User: My target is a MafI family immunity protein from Kribbella amoyensis, and my binder is a nanobody.

Target sequence: MWWRKRTGSARTPGRVDKVGWDDLLGRLRAVVLDVEASLAPERVQTIWELIDVGEPGIALELLCANLDDLEIEISSSTFTAIKAAGLTMQVDPSYWEVLQVAER

Starting nanobody: QVQLVESGGGLVRTGGSLRLSCAASGSISSFLSMKWYRQAPGLQREWIATIFFNGFTVYASSVEGRFTGSRENEETVYLYLNNLEPEDTAVYYCEVLGRGTYRSYWGQGTQVTVSS

Predicted structure:
């Protein structure tokens, strides 16, 4: 099992929603494709590997940390996708709240 | 200050085996990933394996089945090189990505030479 969604139930040994999981991974991959030309190839590779081994939350954290460190300006649609993925995975909002977003 | 030390390189005959190690020291308390790369003279650096903090390992197709990575502890990984061929001759580098900082560090490399 590579990724688990928090269910909000105190006693739920339940199945991960496969459709919701596939949607999340698809959106995260689209974000990575959108910004990968701005990042170091080694970091892009690590981000992809993290997604593939079932650690998309850590992958998003690493993505945001690199975008911030390099002061990359991202589109508002990319920011919205990052935030949505982060909220779904319960990533600390501080990772995307510092990102530079283009006004358009 | 973080220091990376690769070790275990050397001269070996075709078909031989080596064990490389990558150890981080200094201010890194643990790693997110340790990656192995190699660079032969006149070629671009080639990624060959990634060992994650949780023990998951990913390999390049060029070495899958012959090379095995393992996590020893929070600061050290091994790379087992089996059935070595002359084309595996290169300087092998380790890159560490720190878990808490997401900063990367590179070692100086260890030479692997495979003779026919």
């Amino acid at each position: 099992m590579w990724w688990r969604k928090r269910t909000g139930s105190a006693r739920t040994p339940g199945r991960v929603d496969k459709v919701g999981w596939d949607d999340l991974l698809g959106r995260l991959r689209a974000v990575v494709l959108d910004v990968e030309a701005s990042l170091a190839p080694e970091r892009v590779q690590t981000i992809w590997e993290l997604i593939d081994v079932g650690e998309p939350g850590i992958a998003l954290e690493l993505l945001c940390a690199n975008l911030d460190d390099l002061e990359i300006e991202i589109s508002s649609s990319t920011f919205t996708a990052i935030k949505a993925a982060g909220l779904t995975m319960q990533v600390d909002p501080s990772y995307w709240e510092v990102l530079q977003v283009a006004e358009r | 200050q973080v220091q990376l030390v690769e070790s275990g390189g050397g001269l070996v005959r075709t078909g031989g085996s080596l064990r490389l190690s990558c150890a981080a020291s200094g201010s890194i308390s643990s790693f997110l990933s340790m990656k192995w790369y190699r660079q032969a003279p006149g070629l671009q650096r080639e990624w060959i394996a990634t060992i994650f903090f949780n023990g998951f390992t990913v390999y390049a197709s060029s070495v899958e089945g012959r090379f095995t990575g393992s996590r020893e502890n929070e600061e050290t990984v091994y790379l087992y090189l089996n059935n070595l061929e002359p084309e595996d001759t290169a300087v092998y580098y380790c890159e560490v990505l720190g878990r808490g900082t997401y900063r990367s560090y590179w070692g100086q490399g260890t030479q692997v030479t495979v003779s026919s």

What is the site like?

Expert: It is mostly helical, with hydrophobic target residues such as Leu50, Val53, Ile58 and Leu62 among the charged Arg43, Glu49 and Glu61. Numbering is sequential along each chain, with no antibody scheme. Every structure and binding outcome here is a computer prediction, not a measurement.

User: In the binder, Thr50 hydrogen-bonds to target Glu49, Val58 has no stable contact, and Glu95 forms a salt bridge with target Arg43. How does T50N+V58G+E95W fare against the start?

Expert: It is predicted to fare far worse, and no reliable pose emerges. Trading a charge pair for a bulky tryptophan may hurt, but the three mutations cannot be separated.

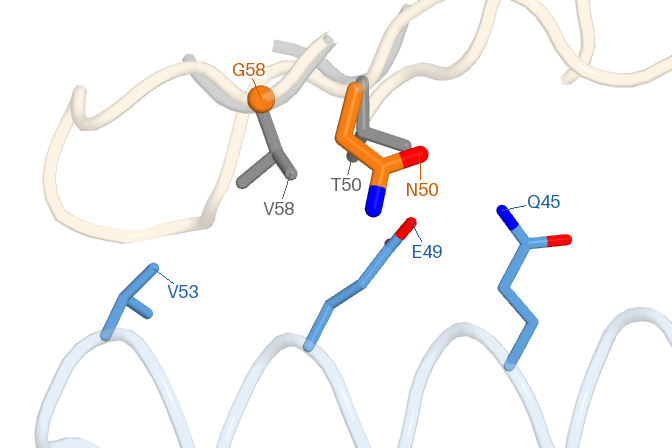
T50N and V58G near target Gln45, Glu49 and Val53, with old side chains gray, new ones orange and target residues blue. In every panel, a dashed line is a polar contact in that particular model; the description keeps to bonds found in a majority of the models.

User: Would you keep or drop L32V+F53W+L97V? Leu32 rests on target Leu50 and Ile58, Phe53 on target Ile58, and Leu97 on target Arg43 and Leu62.

Expert: Drop it; predicted binding suffers. Its placement is uncertain, so I can only infer that resizing these hydrophobic side chains together spoils the fit.

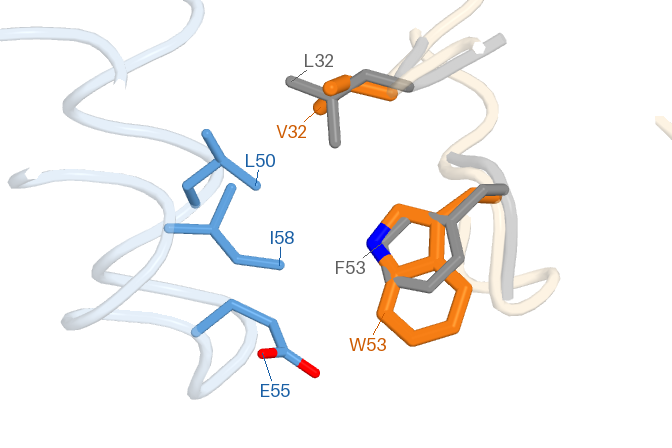
F53W and L32V near target Leu50, Glu55 and Ile58.

User: I'm deciding whether to order S33F+N54S. Ser33 grazes target Thr46, and Asn54 grazes target Glu55. Is predicted binding better or worse?

Expert: Far worse; computed binding drops, with no convincing pose. A phenyl ring may be too large at position 33, or serine too short at 54.

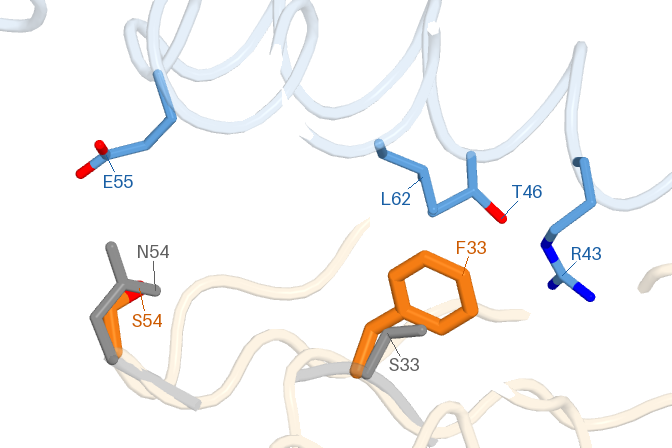
N54S and S33F near target Arg43, Thr46, Glu55 and Leu62.

User: Would L32V+V58R be a gain or a loss? Leu32 still lies against target Leu50 and Ile58, and Val58 has no regular partner.

Expert: A predicted gain, so this becomes the working design. Val32 keeps the same partners, and Arg58 brushes target Glu49 and Asp52. The binder shifts, letting Asn54 hydrogen-bond to the target's Val53 backbone and Glu55, while Trp47 leaves target Gln45 and Thr50 leaves target Glu49. A smaller side chain and a positive charge near acidic residues may together permit better seating.

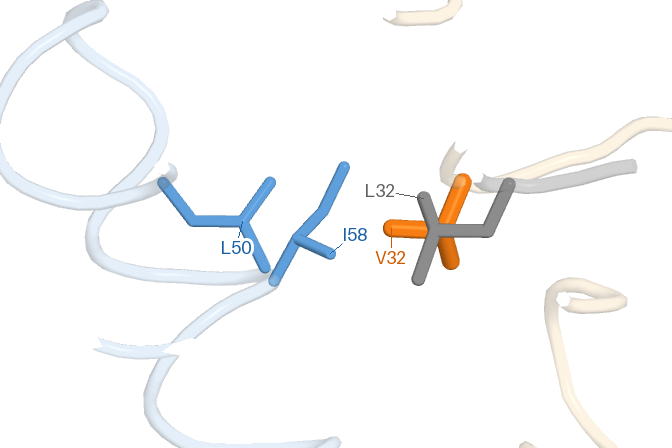
L32V beside target Leu50 and Ile58.

User: Phe56 touches target Val53, while Arg99 lies on target Ile58 and pairs with target Glu61. Does F56V+R99K hold the target more firmly in the predictions?

Expert: Yes, the modelled hold is firmer, and both mutations carry forward. Val56 and Lys99 keep the hydrophobic contacts, but the salt bridge disappears. The contacts don't explain the improvement.

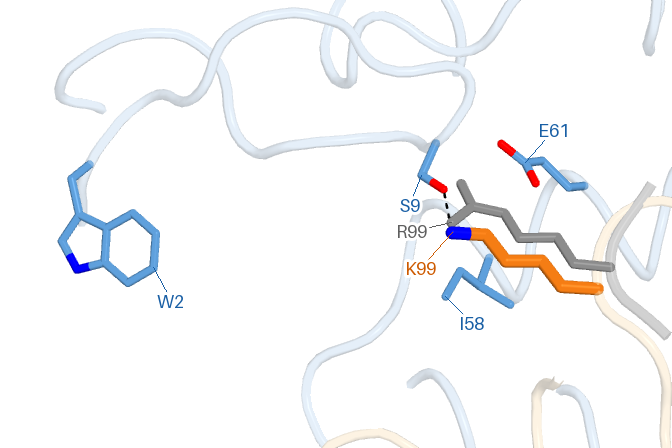
R99K near target Trp2, Ser9, Ile58 and Glu61.

User: How does K99Y+Y102F+S104N compare with the working design? Lys99 touches target Ile58, and Ser104 hydrogen-bonds to target Arg43. Tyr102 sits against target Glu61, Leu62, Ala65 and Tyr95, hydrogen-bonding to the glutamate.

Expert: It is predicted to fare better and becomes the working design. Tyr99 now supplies the hydrogen bond to target Glu61. Phe102 keeps the ring's packing, and both its backbone and Asn104 hydrogen-bond to target Arg43. The two rings may usefully divide the polar and hydrophobic jobs, though no mutation can be credited alone.

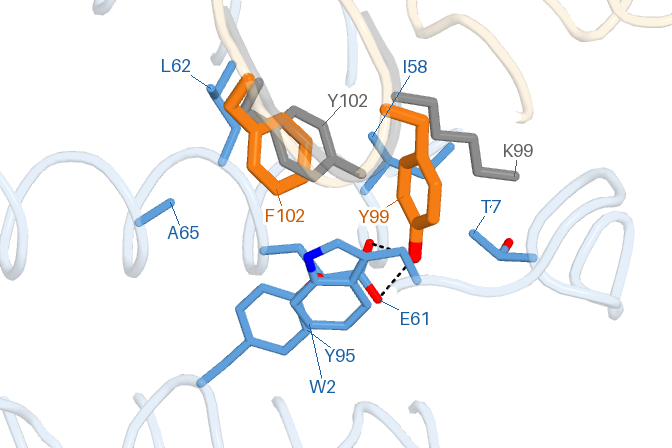
Y102F and K99Y near target Ile58, Glu61, Leu62, Ala65 and Tyr95.

User: Phe52 nestles against target Glu49, Leu50 and Val53, Phe53 now lacks a lasting contact, and Asn54 bonds to target Val53 and Glu55. Should I keep F52H+F53S+N54W or drop it?

Expert: Drop it; expected binding suffers badly, and the variant cannot be placed with confidence. Polar histidine may suit the hydrophobic patch poorly, and tryptophan probably cannot reproduce asparagine's hydrogen bonds.

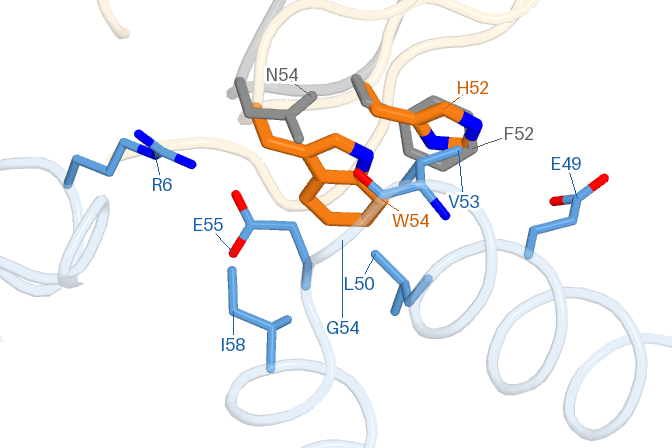
N54W and F52H near target Glu49, Leu50, Val53 and Glu55.

User: Would F53N+R58T+Y99R be a better or worse variant to order? Phe53 has no fixed partner, Arg58 skims target Val53, and Tyr99 hydrogen-bonds to target Glu61.

Expert: Neither; predicted binding is about the same, so the working design stays. Arg99 contacts target Ile58 and forms a salt bridge with target Glu61, while Asn53 and Thr58 make little or no contact. In the shifted pose, Asn54 gains a backbone hydrogen bond to target Glu55, but Lys35 loses its salt bridge to target Glu49. These changes may cancel out.

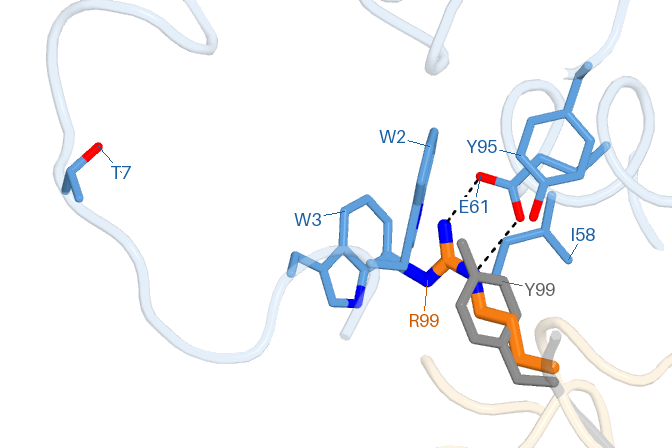
Y99R near target Ile58, Glu61 and Tyr95.

User: Is S30Q+L97T+T101I a gain or a loss? Ser30 and Thr101 have no consistent contacts, and Leu97 only brushes target Arg43, Thr46 and Leu62.

Expert: A large predicted loss, without a dependable pose. Such light contacts don't account for it, though positions 97 and 101 might help shape the binder's CDR3 loop.

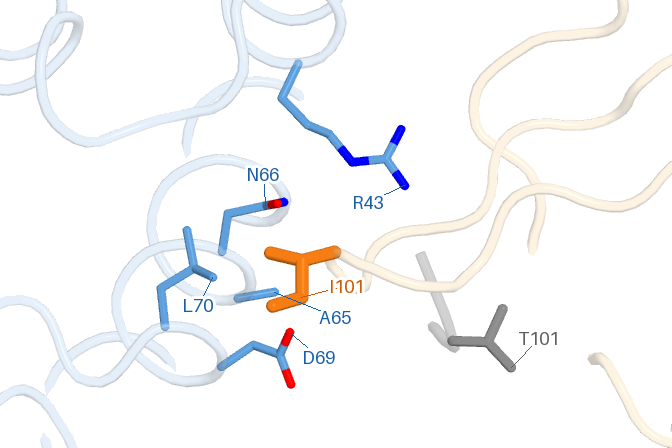
T101I near target Arg43, Ala65, Asn66 and Asp69.

User: I'm curious whether F52Y+N54Y tightens the modelled grip. Phe52 covers target Glu49, Leu50 and Val53, and Asn54 bonds to the target's Val53 backbone and Glu55.

Expert: No, the predicted grip is much weaker. Tyr52 gains a hydrogen bond to target Glu49, but Tyr54 merely leans on target Glu55. Losing asparagine's hydrogen bonds is a plausible cause, although the added hydroxyl at 52 could also carry a cost.

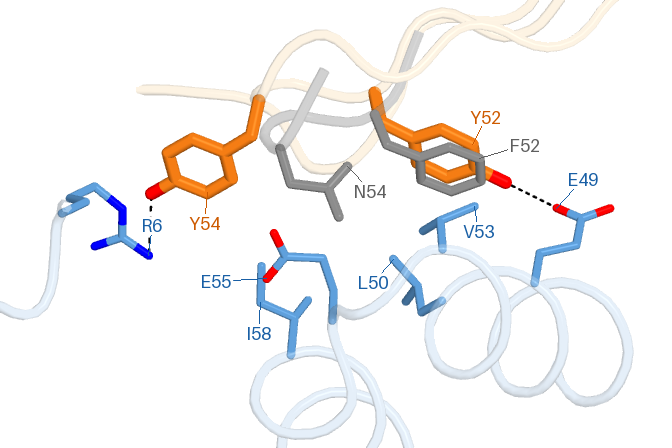
N54Y and F52Y near target Glu49, Leu50, Val53 and Glu55.

User: How does S30T+F102T fare? Ser30 makes no stable contact, while the Phe102 ring lies against target Glu61, Leu62, Ala65 and Tyr95.

Expert: Far worse, by prediction. The pose moves, Thr30 meets target Trp3, and Thr102 contacts target Ala65, Asn66 and Asp69, hydrogen-bonding to the aspartate. Its backbone bond to target Arg43 survives, which suggests that the lost aromatic packing matters more than the new contacts.

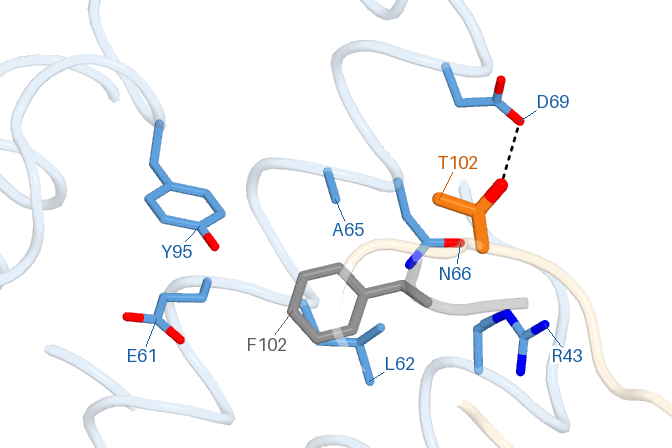
F102T near target Glu61, Leu62, Ala65, Asp69 and Tyr95.

User: Ser29 grazes target Trp2, and Val56 rests on target Val53. Would you keep S29G+V56L?

Expert: Drop it; computed binding suffers greatly. Gly29 loses that faint contact, and Leu56 still meets target Val53. This explains little, though glycine might loosen the CDR1 loop or leucine's shape might fit less well.

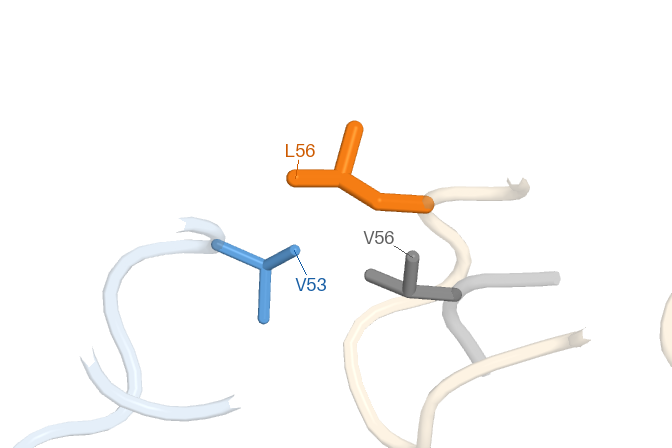
V56L beside target Val53.

User: I'm considering S33N+F53S+G98A, where none of the old residues touches the target consistently. Is it expected to bind better or worse?

Expert: Better; predicted binding improves, making this the working design. Asn33 brushes target Thr46, Ser53 brushes target Ile58, and Ala98 has no regular partner. The pose shifts, and Lys35 loses its salt bridge to target Glu49. These contacts offer no clear reason, so the benefit may lie in loop shape.

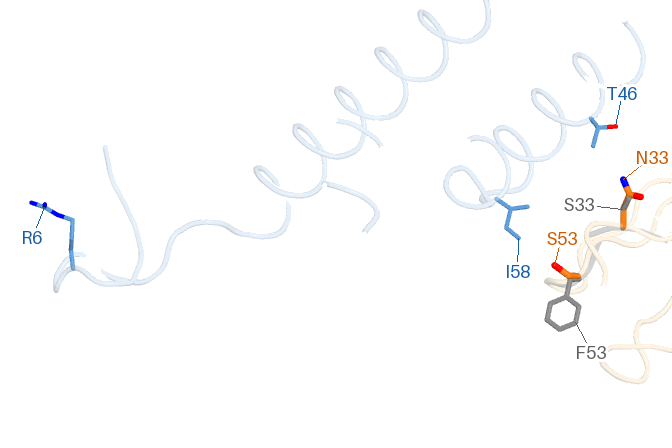
F53S and S33N near target Arg6, Thr46 and Ile58.

User: Arg58 now forms a salt bridge with target Asp52. Leu97 skims target Arg43, Thr46 and Leu62, and Tyr99 touches target Ile58 while hydrogen-bonding to target Glu61. Is R58Y+L97I+Y99L a gain or a loss?

Expert: A large computed loss. In a shifted pose, Tyr58 lies on target Val53, Ile97 remains peripheral, and Leu99 retains only target Ile58. Hydrophobic contact probably cannot replace the polar bonds to those acidic residues.

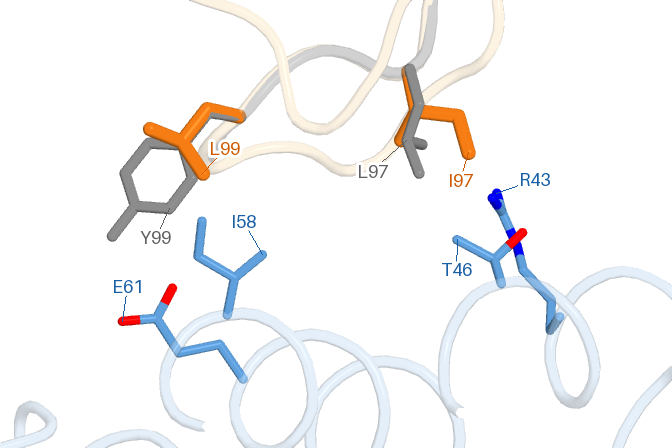
Y99L and L97I near target Arg43, Thr46, Ile58 and Glu61.

User: Is N33S+F52I predicted to bind more firmly? Asn33 just reaches target Thr46, and Phe52 spans target Glu49, Leu50 and Val53.

Expert: No, far less firmly in the predictions. Ser33 loses its contact and Ile52 reaches only target Val53, although Lys35 pairs with target Glu49 again. Since earlier working designs carry Ser33, the missing ring is the likelier cause.

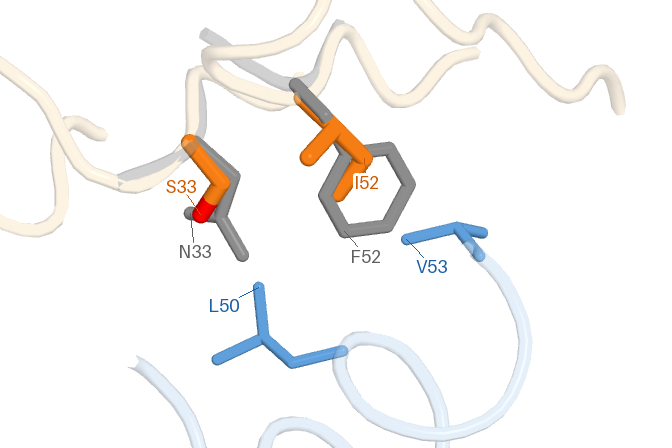
F52I and N33S near target Leu50 and Val53.

User: How does F52S+S53K+R58D compare? Phe52 covers that same patch, Ser53 grazes target Ile58, and Arg58 pairs with target Asp52.

Expert: It is expected to fare far worse, and no trustworthy pose appears. Ser52 probably leaves the patch uncovered, while Asp58 may repel target Asp52.

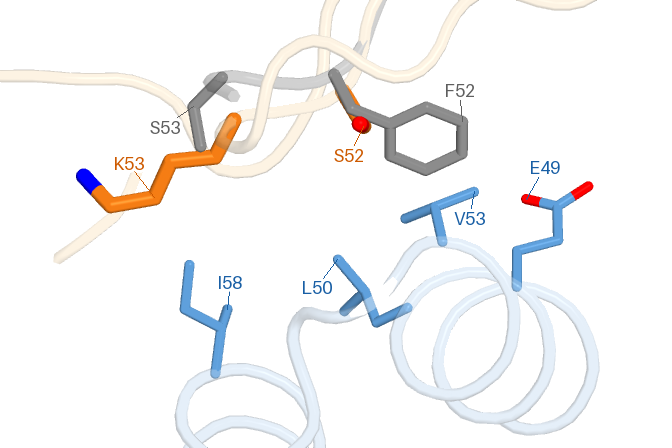
S53K and F52S near target Glu49, Leu50, Val53 and Ile58.

User: Keep or drop V32L+R58I? Val32 sits on target Leu50 and Ile58, and Arg58 has its salt bridge to target Asp52.

Expert: Drop it; modelled binding falls steeply, leaving the pose unresolved. This roughly reverses L32V+V58R and supports a small side chain at 32 with a positive charge at 58, without showing which matters more.

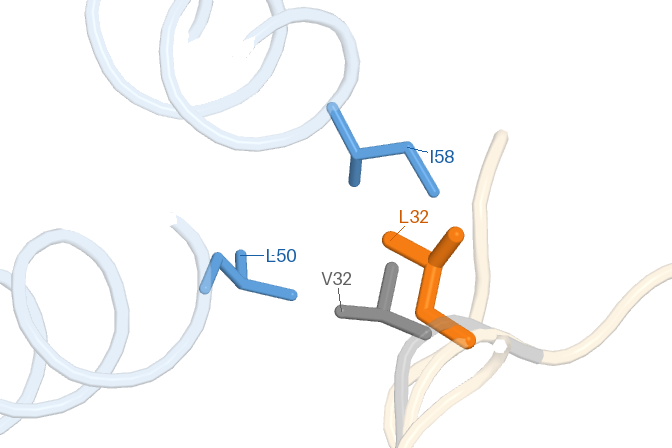
V32L beside target Leu50 and Ile58.

User: Would N54F+V56L+F102N be better or worse to order? Asn54 bonds to target Val53 and Glu55, and Val56 touches that valine. Phe102 lies on target Glu61, Leu62 and Ala65, its backbone bonded to target Arg43.

Expert: Far worse; predicted binding drops, with no credible placement. The variant puts a ring where hydrogen bonds form and an amide where a ring packs, probably mismatching both surfaces.

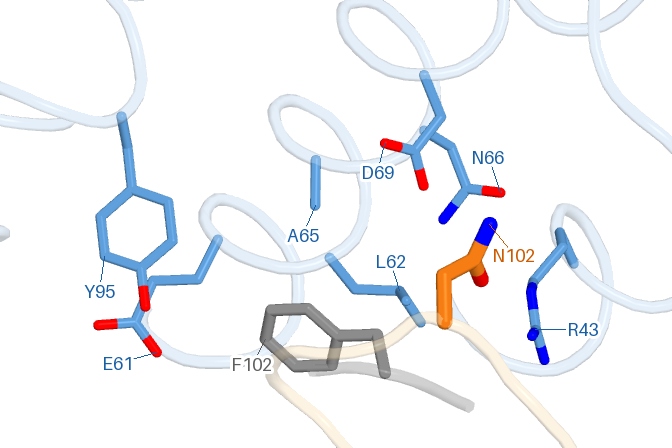
F102N near target Arg43, Glu61, Leu62 and Ala65.

User: Which design comes out best overall?

Expert: The one carrying L32V+S33N+F53S+F56V+V58R+G98A+R99Y+Y102F+S104N. Its predicted binding is far better than the start's, and its interface is modelled with confidence.

Final sequence: QVQLVESGGGLVRTGGSLRLSCAASGSISSFVNMKWYRQAPGLQREWIATIFSNGVTRYASSVEGRFTGSRENEETVYLYLNNLEPEDTAVYYCEVLAYGTFRNYWGQGTQVTVSS

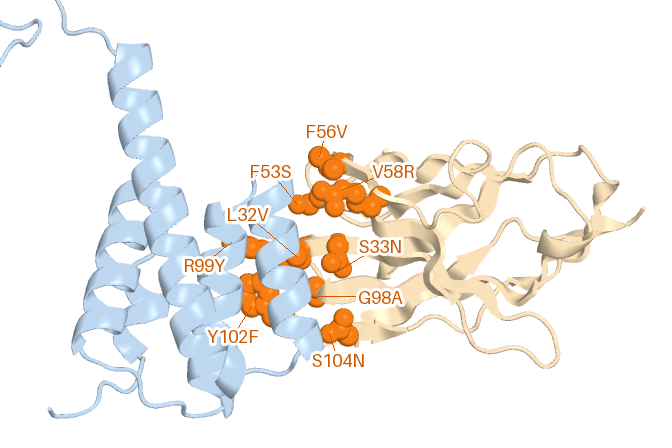
The whole final complex, with the target pale blue, the binder pale orange and side chains that differ from the start as orange spheres.

User: What does this target want from a binder?

Expert: The predictions favor phenylalanine at binder position 52, over target Glu49, Leu50 and Val53, and at 102, over target Glu61, Leu62 and Ala65. Compact valines accompany them, Val32 on target Leu50 and Ile58, and Val56 on target Val53.

Around that packing, they favor matched polar partners: Asn54 for the target's Val53 backbone and Glu55, Arg58 for target Asp52, and Asn104 with the backbone of Phe102 for target Arg43. Tyr99 serves target Ile58 and Glu61, though arginine there appears in a comparable variant.

They disfavor removing the ring at 52 or 102, putting an aromatic residue at 54, and making 58 acidic or hydrophobic. Every variant replacing Leu97 also fares worse, despite its light final contacts. Because all the mutations come in combinations, each single-position preference remains an inference.